The target is a bacterial creatinine amidohydrolase.

Target sequence: MLLALSTWQEIEAYLERSTAIIIPIGSTEQHGPNGLIGTDSICPTHIAAGMAEKEDMLVAPTISYGMSQHHMAFAGSATLSPSTLMAVVIDIVGSFRQHGFTHFYFLNGHGGNIAPVTSAFSEIYAGHGNDKTSPRCRLANWWRDSAIAALAKELYGNAEGYHATVSEVALSYHAHPEAVKHAEMEPAVAPTDEFYDAADFRRKFPDGRIGSSPQLATVADGERFYQLAVETLTKDFHAFVANS

Starting minibinder: RERFIRMMRRIAGFFGEEFEDFNEKAEKLFEEFEKRIENADEEEMKQIFDQFMYRLYYLFQPPFGIR

In silico complex, binder last:
Amino acid sequence: MLLALSTWQEIEAYLERSTAIIIPIGSTEQHGPNGLIGTDSICPTHIAAGMAEKEDMLVAPTISYGMSQHHMAFAGSATLSPSTLMAVVIDIVGSFRQHGFTHFYFLNGHGGNIAPVTSAFSEIYAGHGNDKTSPRCRLANWWRDSAIAALAKELYGNAEGYHATVSEVALSYHAHPEAVKHAEMEPAVAPTDEFYDAADFRRKFPDGRIGSSPQLATVADGERFYQLAVETLTKDFHAFVANS
Amino acid sequence: RERFIRMMRRIAGFFGEEFEDFNEKAEKLFEEFEKRIENADEEEMKQIFDQFMYRLYYLFQPPFGIR
Repeated sequence: MLLALSTWQEIEAYLERSTAIIIPIGSTEQHGPNGLIGTDSICPTHIAAGMAEKEDMLVAPTISYGMSQHHMAFAGSATLSPSTLMAVVIDIVGSFRQHGFTHFYFLNGHGGNIAPVTSAFSEIYAGHGNDKTSPRCRLANWWRDSAIAALAKELYGNAEGYHATVSEVALSYHAHPEAVKHAEMEPAVAPTDEFYDAADFRRKFPDGRIGSSPQLATVADGERFYQLAVETLTKDFHAFVANS
Repeated sequence: RERFIRMMRRIAGFFGEEFEDFNEKAEKLFEEFEKRIENADEEEMKQIFDQFMYRLYYLFQPPFGIR
């Protein structure tokens, strides 16, 4: 059940059977020569929609802007400050709480969101003290699931990388096969290094990739990641709701 | 002011525990930013907090969550 495609009366009916909601969250940032700007938002949105097709789950609209300051040397990247992203998360959770939602499953596609979003959870919990009606929040980073990480290693080994990874590009292509891009890239597998700001990032990673070879991405592999992610993250969601 | 200091302390503690090798670096960074916030107005406090979060992210980022 997609919130954006539902009526308020349908949500009232849903709240009679469940108080849990999935909130996809991503970013708007460069993903190398062939990776879509929307990849970090597309991936969790696509997975969450698949979860809701198989089971009685509610999926909120995606938070499609994240903390992407380190990508600001590349055109099309857009960032929220950490404090702004925290405020967005706090306000959204607070809004849904007023309607009786209790469990907030944030399905994340972007590493830059981890610190601000987990900090927002800490602030939400601090605002409720010892109240047993305190909300429960989880940040699920889809690419860090052990089964998903194992599949990426099986298919690509070291060519998976850390940014503009083959798995995320492939999954985004499965969601939008009409948007597949082709680009020459050299070296085939991008370098890795430390970086300290957006200018340093572009100097060290001139085409935006980190350790990856996203030219290997296919729609067919994207389907494999989609099916696996829907299966394993549905189990993670149920464990979260049952155990918190 | 005190809310921002509390948030920064909690975040630094979280990163220090998640990344044991960086616990001392996170504490040192918190102490640096705590001093900066003592004389800041409300607008400056938000900017200082955001800079603290950027510094933490860059300090701890690889390999755990670039995507």

All structures and outcomes described here are computed, and none rests on a measurement.

If Y58N is tested, it should come out level with the starting design, which remains the parent. Binder Tyr58, in helix 3, lies against target His70, Phe195 and Tyr196, whereas asparagine hydrogen-bonds to the backbone of Phe195 and Tyr196. These polar contacts may offset the loss of the ring, as may new packing by neighboring binder Tyr57.

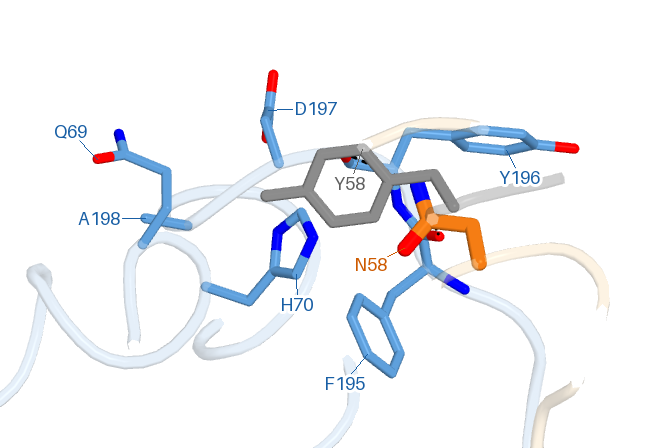
Y58N near target His70, Phe195 and Tyr196, with the old side chain in gray, the new one in orange and target residues in blue. Each close-up shows one of several predicted models, with close polar atoms joined by dashes; the text follows the consensus of the predictions, so the two can differ.

For Q61N/F64Y, the predicted effect on binding is neutral, and the parent is retained. Neither of these helix 3 positions has a steady target contact beforehand. In the mutant, Asn61 meets target Phe195 and the backbone of Tyr64 hydrogen-bonds to target Arg144, but the added contacts bring no evident net benefit.

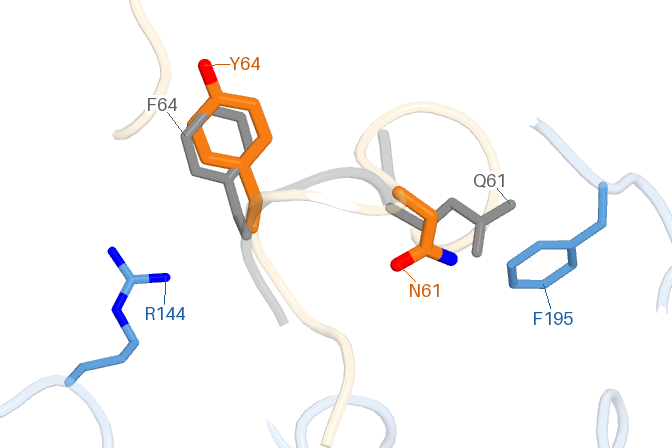
Q61N/F64Y with target Arg144 and Phe195.

P62F, compared with the parent, is predicted to enhance affinity and is carried forward. Binder Pro62, late in helix 3, makes no lasting contact, while phenylalanine reaches target Tyr162. Nearby, the backbone of binder Pro63 gains a hydrogen bond to target Arg144, and binder Phe64 settles against target Ile114. Aromatic packing is a plausible cause, and removing proline may also free the local backbone to fit more closely.

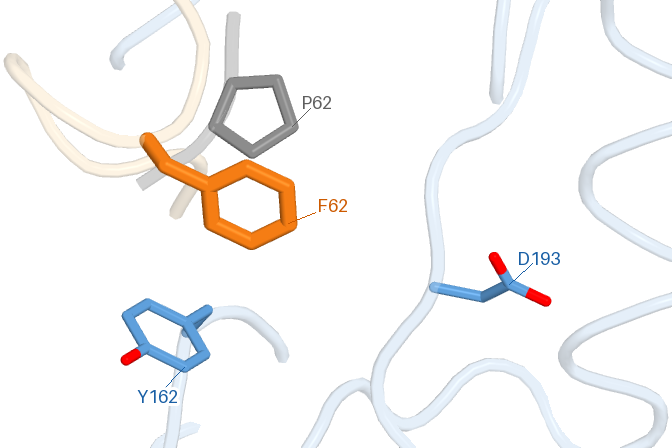
P62F with target Tyr162 and Asp193.

As for Q61Y, the binder is expected to bind about as well as before, so the parent stands. Binder Gln61 by now touches target Phe195, and tyrosine extends this contact to Ile210. The gain may be canceled elsewhere, since binder Asp50 loses its hydrogen bond to target Ser81 and binder Ile66 its packing against target Tyr162.

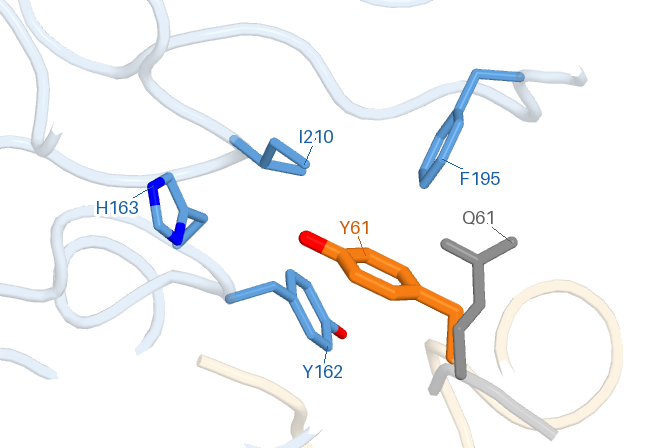
Q61Y with target Tyr162, His163, Phe195 and Ile210.

Mutant Y57F/R67H has a computed affinity matching the parent's and is not adopted. Without its hydroxyl, binder residue 57 loses a hydrogen bond to target His70, though the ring stays against Met67, His70 and Gly112. At the binder's C terminus, histidine gives up arginine's salt bridges to target Glu160 and Glu168 and its hydrogen bonds to Thr165 and Ser167. Backbone bonds to target His110 and Tyr162 and packing against Trp143 survive, which may explain why so much polar contact is lost without an apparent penalty.

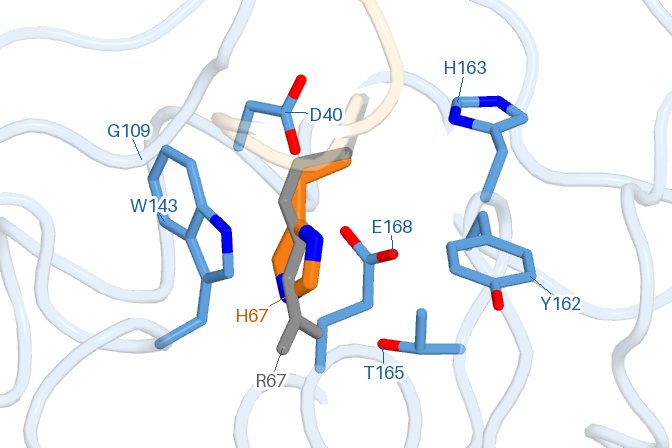
R67H with target Trp143, Tyr162, His163, Thr165 and Glu168.

Y58R/F64I is likely an improvement and becomes the parent. Binder Arg58 keeps tyrosine's contacts with target Phe195 and Tyr196 and adds a hydrogen bond to the Phe195 backbone, as a long side chain with a polar tip can. Binder Ile64 preserves the contacts with target Ile114 and Trp143 and also reaches Arg144. Binder Tyr54 leaves target Pro82 for His70 and the Tyr196 backbone, while binder Arg10 and Asp50 lose polar links to target Glu123 and Ser81, respectively. Neither mutation can be credited separately.

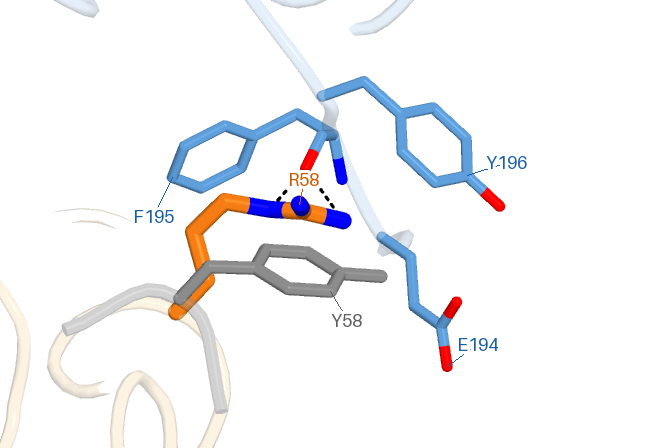
Y58R with target Glu194, Phe195 and Tyr196.

If I11N is tested, it should fall far behind the parent, so isoleucine stays. Binder Ile11, in helix 1, rests against Ala115 and Thr118 on a target helix, and asparagine retains only the Thr118 contact. The visible change is small for so large an effect. A likely additional cost is placing an amide in a largely nonpolar spot with no hydrogen bond to the target.

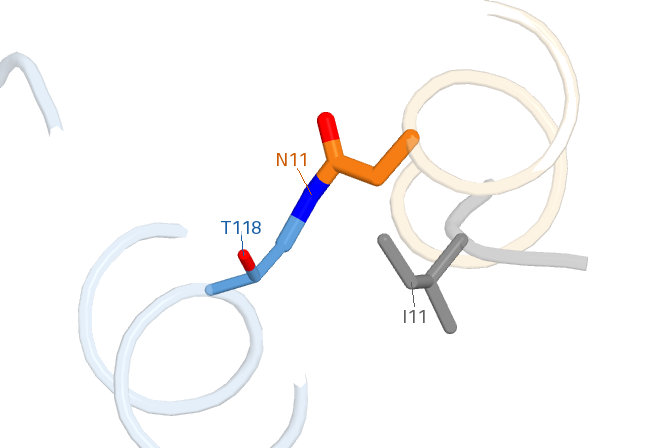
I11N beside target Thr118, with the old binder superimposed on the new pose.

For A40S/I66M, the predicted effect on binding is favorable, and both mutations are kept. Binder loop residue 40 has no steady target contact in either form. In the C-terminal loop, Met66 keeps isoleucine's backbone bond to target Gly111 and spreads its packing from Tyr162 to His163, Phe195 and Ile210. Its backbone bond to target Tyr162 is lost, as is the hydrogen bond between binder Tyr57 and target His70. The longer, flexible methionine may fill this aromatic-rich site better, although a contribution from Ser40 cannot be excluded.

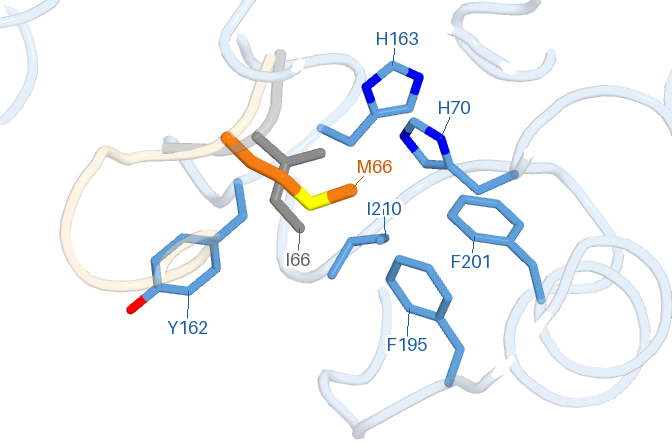
I66M with target Tyr162, His163, Phe195 and Ile210.

F14Y, compared with the parent, is predicted to preserve affinity and is not carried forward. Either ring at this helix 1 position leans on target Thr118, and the added hydroxyl finds no partner on the target.

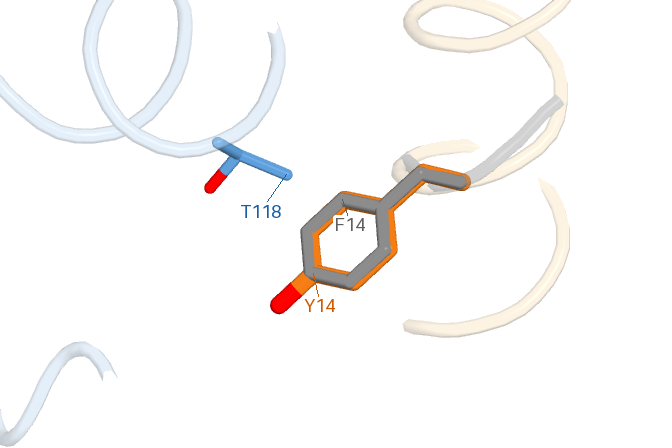
F14Y beside target Thr118.

As for Q61A/M66E, the modelled binder ends up binding about as well as before, leaving the parent unchanged. Binder Ala61 only grazes target Phe195. Binder Glu66 trades much of methionine's nonpolar packing for hydrogen bonds to target His70, His71 and His163, but brings its negative charge close to target Glu29. Gains and costs may balance within this site or between the two mutations.

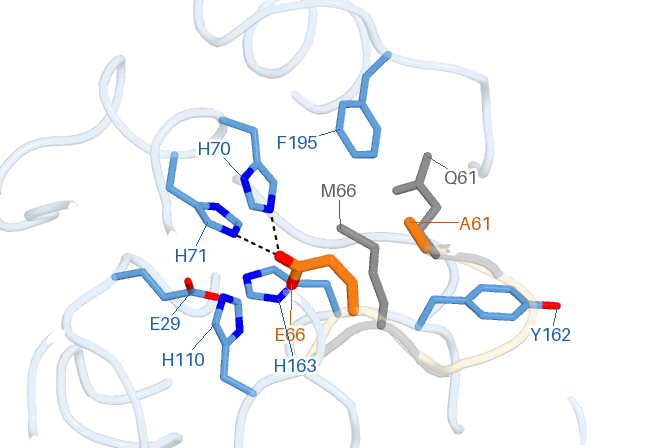
Q61A/M66E with target Glu29, His70, His71, His163 and Phe195.

Mutant M7N has a predicted affinity on a par with the parent's, and methionine is retained. Both side chains at this helix 1 position contact target Glu123, and asparagine adds a hydrogen bond to it. An amide is probably tolerated here, unlike at binder position 11, because it has a polar partner.

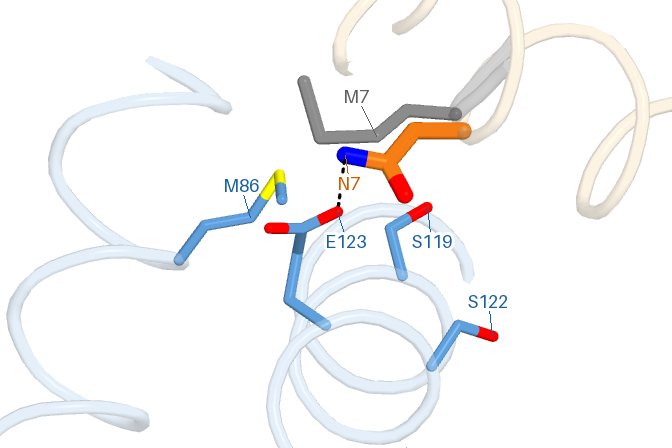
M7N with target Met86, Ser119, Ser122 and Glu123.

M53A is likely a setback and is discarded. Binder Met53, in helix 3, spans a nonpolar patch formed by target Pro82, Ala115 and Pro116, of which alanine reaches only Pro82. The patch is presumably left underfilled, and new contacts from binder Met7 to target Met86 and Ser119 do not appear to compensate.

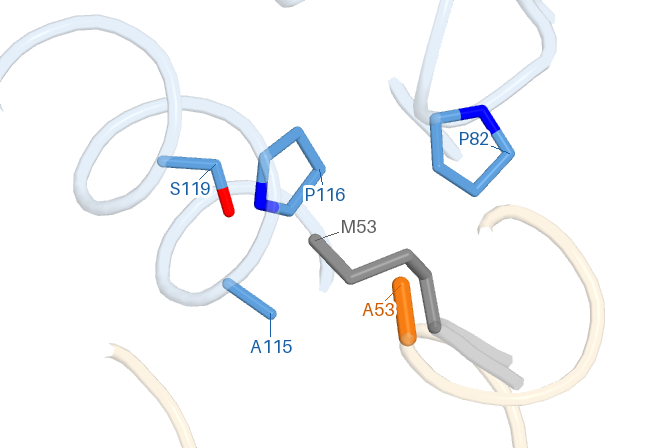
M53A with target Pro82, Ala115, Pro116 and Ser119.

If R10Y is tested, it should finish even with the parent, which is kept. In the parent, Arg10 of helix 1 only brushes target Ser122, Glu123 and Ala126. Tyrosine lies against target Thr118 and Ser122, but this extra packing seems to count for little.

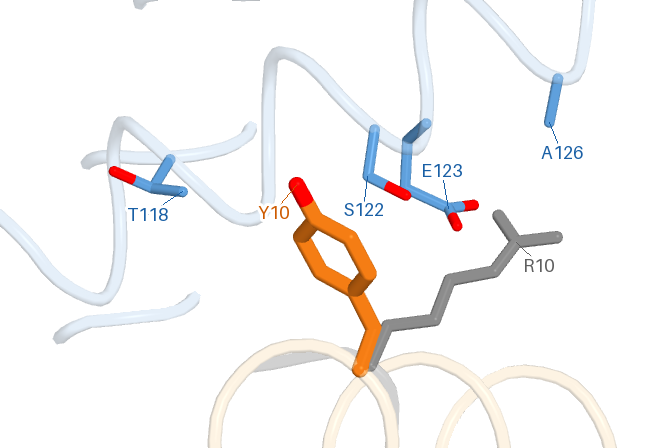
R10Y with target Thr118, Ser122, Glu123 and Ala126.

For Q61A alone, the predicted effect on binding is favorable, and the mutant becomes the parent. Shortening binder residue 61 removes its contact with target Phe195, yet binder Tyr57 regains its hydrogen bond to target His70 and binder Phe62 reaches target Ile210. The benefit is probably indirect, with a small, helix-favoring residue letting its neighbors settle. By inference, M66E may have canceled this gain in the earlier double mutant.

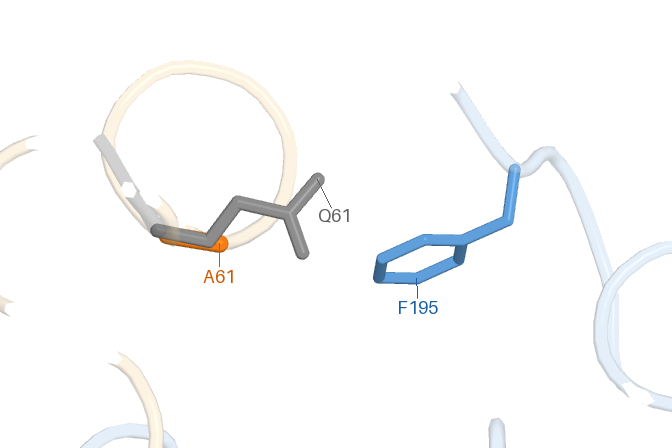
Q61A beside target Phe195.

F49L/M53L, compared with the parent, is predicted to reduce affinity sharply and is rejected. In helix 3, binder Phe49 sits against target Ser83 and Met86, which leucine scarcely reaches. Binder Leu53 keeps target Pro82 and Ala115 but loses Pro116, and binder Ile11 shifts from target Ala115 and Thr118 to Ser119. Because both replacements are still hydrophobic, reach and shape appear to matter here, though the loss cannot be divided between them.

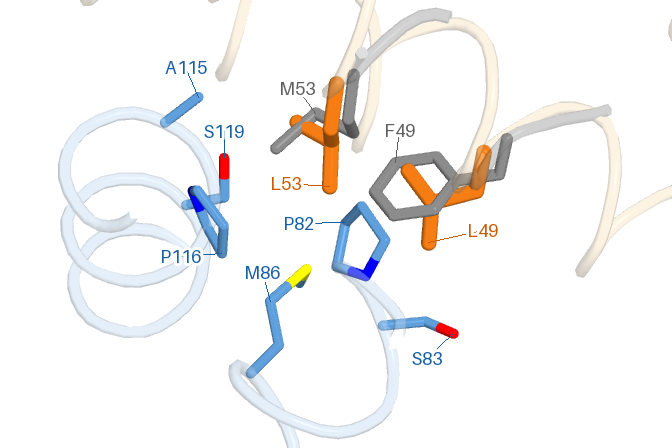
F49L/M53L with target Pro82, Ser83, Met86, Ala115 and Pro116.

The best design overall carries A40S/Y58R/Q61A/P62F/F64I/I66M. It is predicted to bind far better than the starting minibinder, and its interface is modelled with confidence.

Final sequence: RERFIRMMRRIAGFFGEEFEDFNEKAEKLFEEFEKRIENSDEEEMKQIFDQFMYRLYRLFAFPIGMR

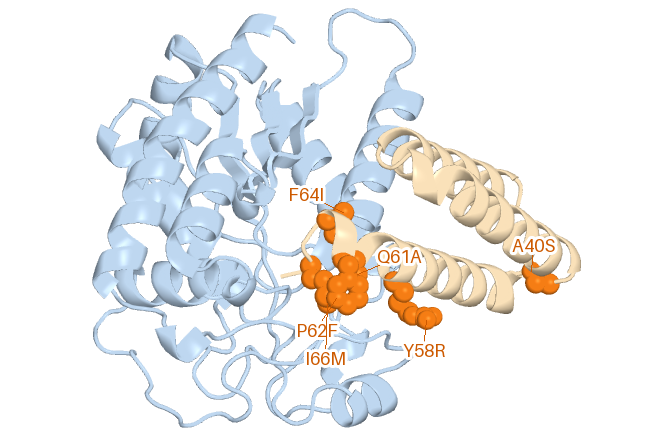
The final complex, with the target in pale blue, the binder in pale orange and side chains that differ from the start as orange spheres.

The predictions favor a binder that keeps a well-fitted nonpolar center: Ile11 against target Ala115 and Thr118, Phe49 against target Ser83 and Met86, and Met53 across target Pro82, Ala115 and Pro116. Toward the binder's C terminus, they favor a small residue at 61 and an aromatic ring at 62 to meet target Tyr162. Arginine at 58, isoleucine at 64 and methionine at 66 also appear suitable, though each is supported only as part of a double mutant. Binder Asp50, Tyr54, Tyr57 and Arg67 supply further packing and hydrogen bonds; the first two are untested, and the last two tolerate joint replacement by phenylalanine and histidine.

The mutations tried at binder positions 7, 10 and 14 make little predicted difference, and an added contact does not by itself signal a gain. The changes to avoid are a polar residue such as asparagine at 11, truncation at 53, and leucine at both 49 and 53.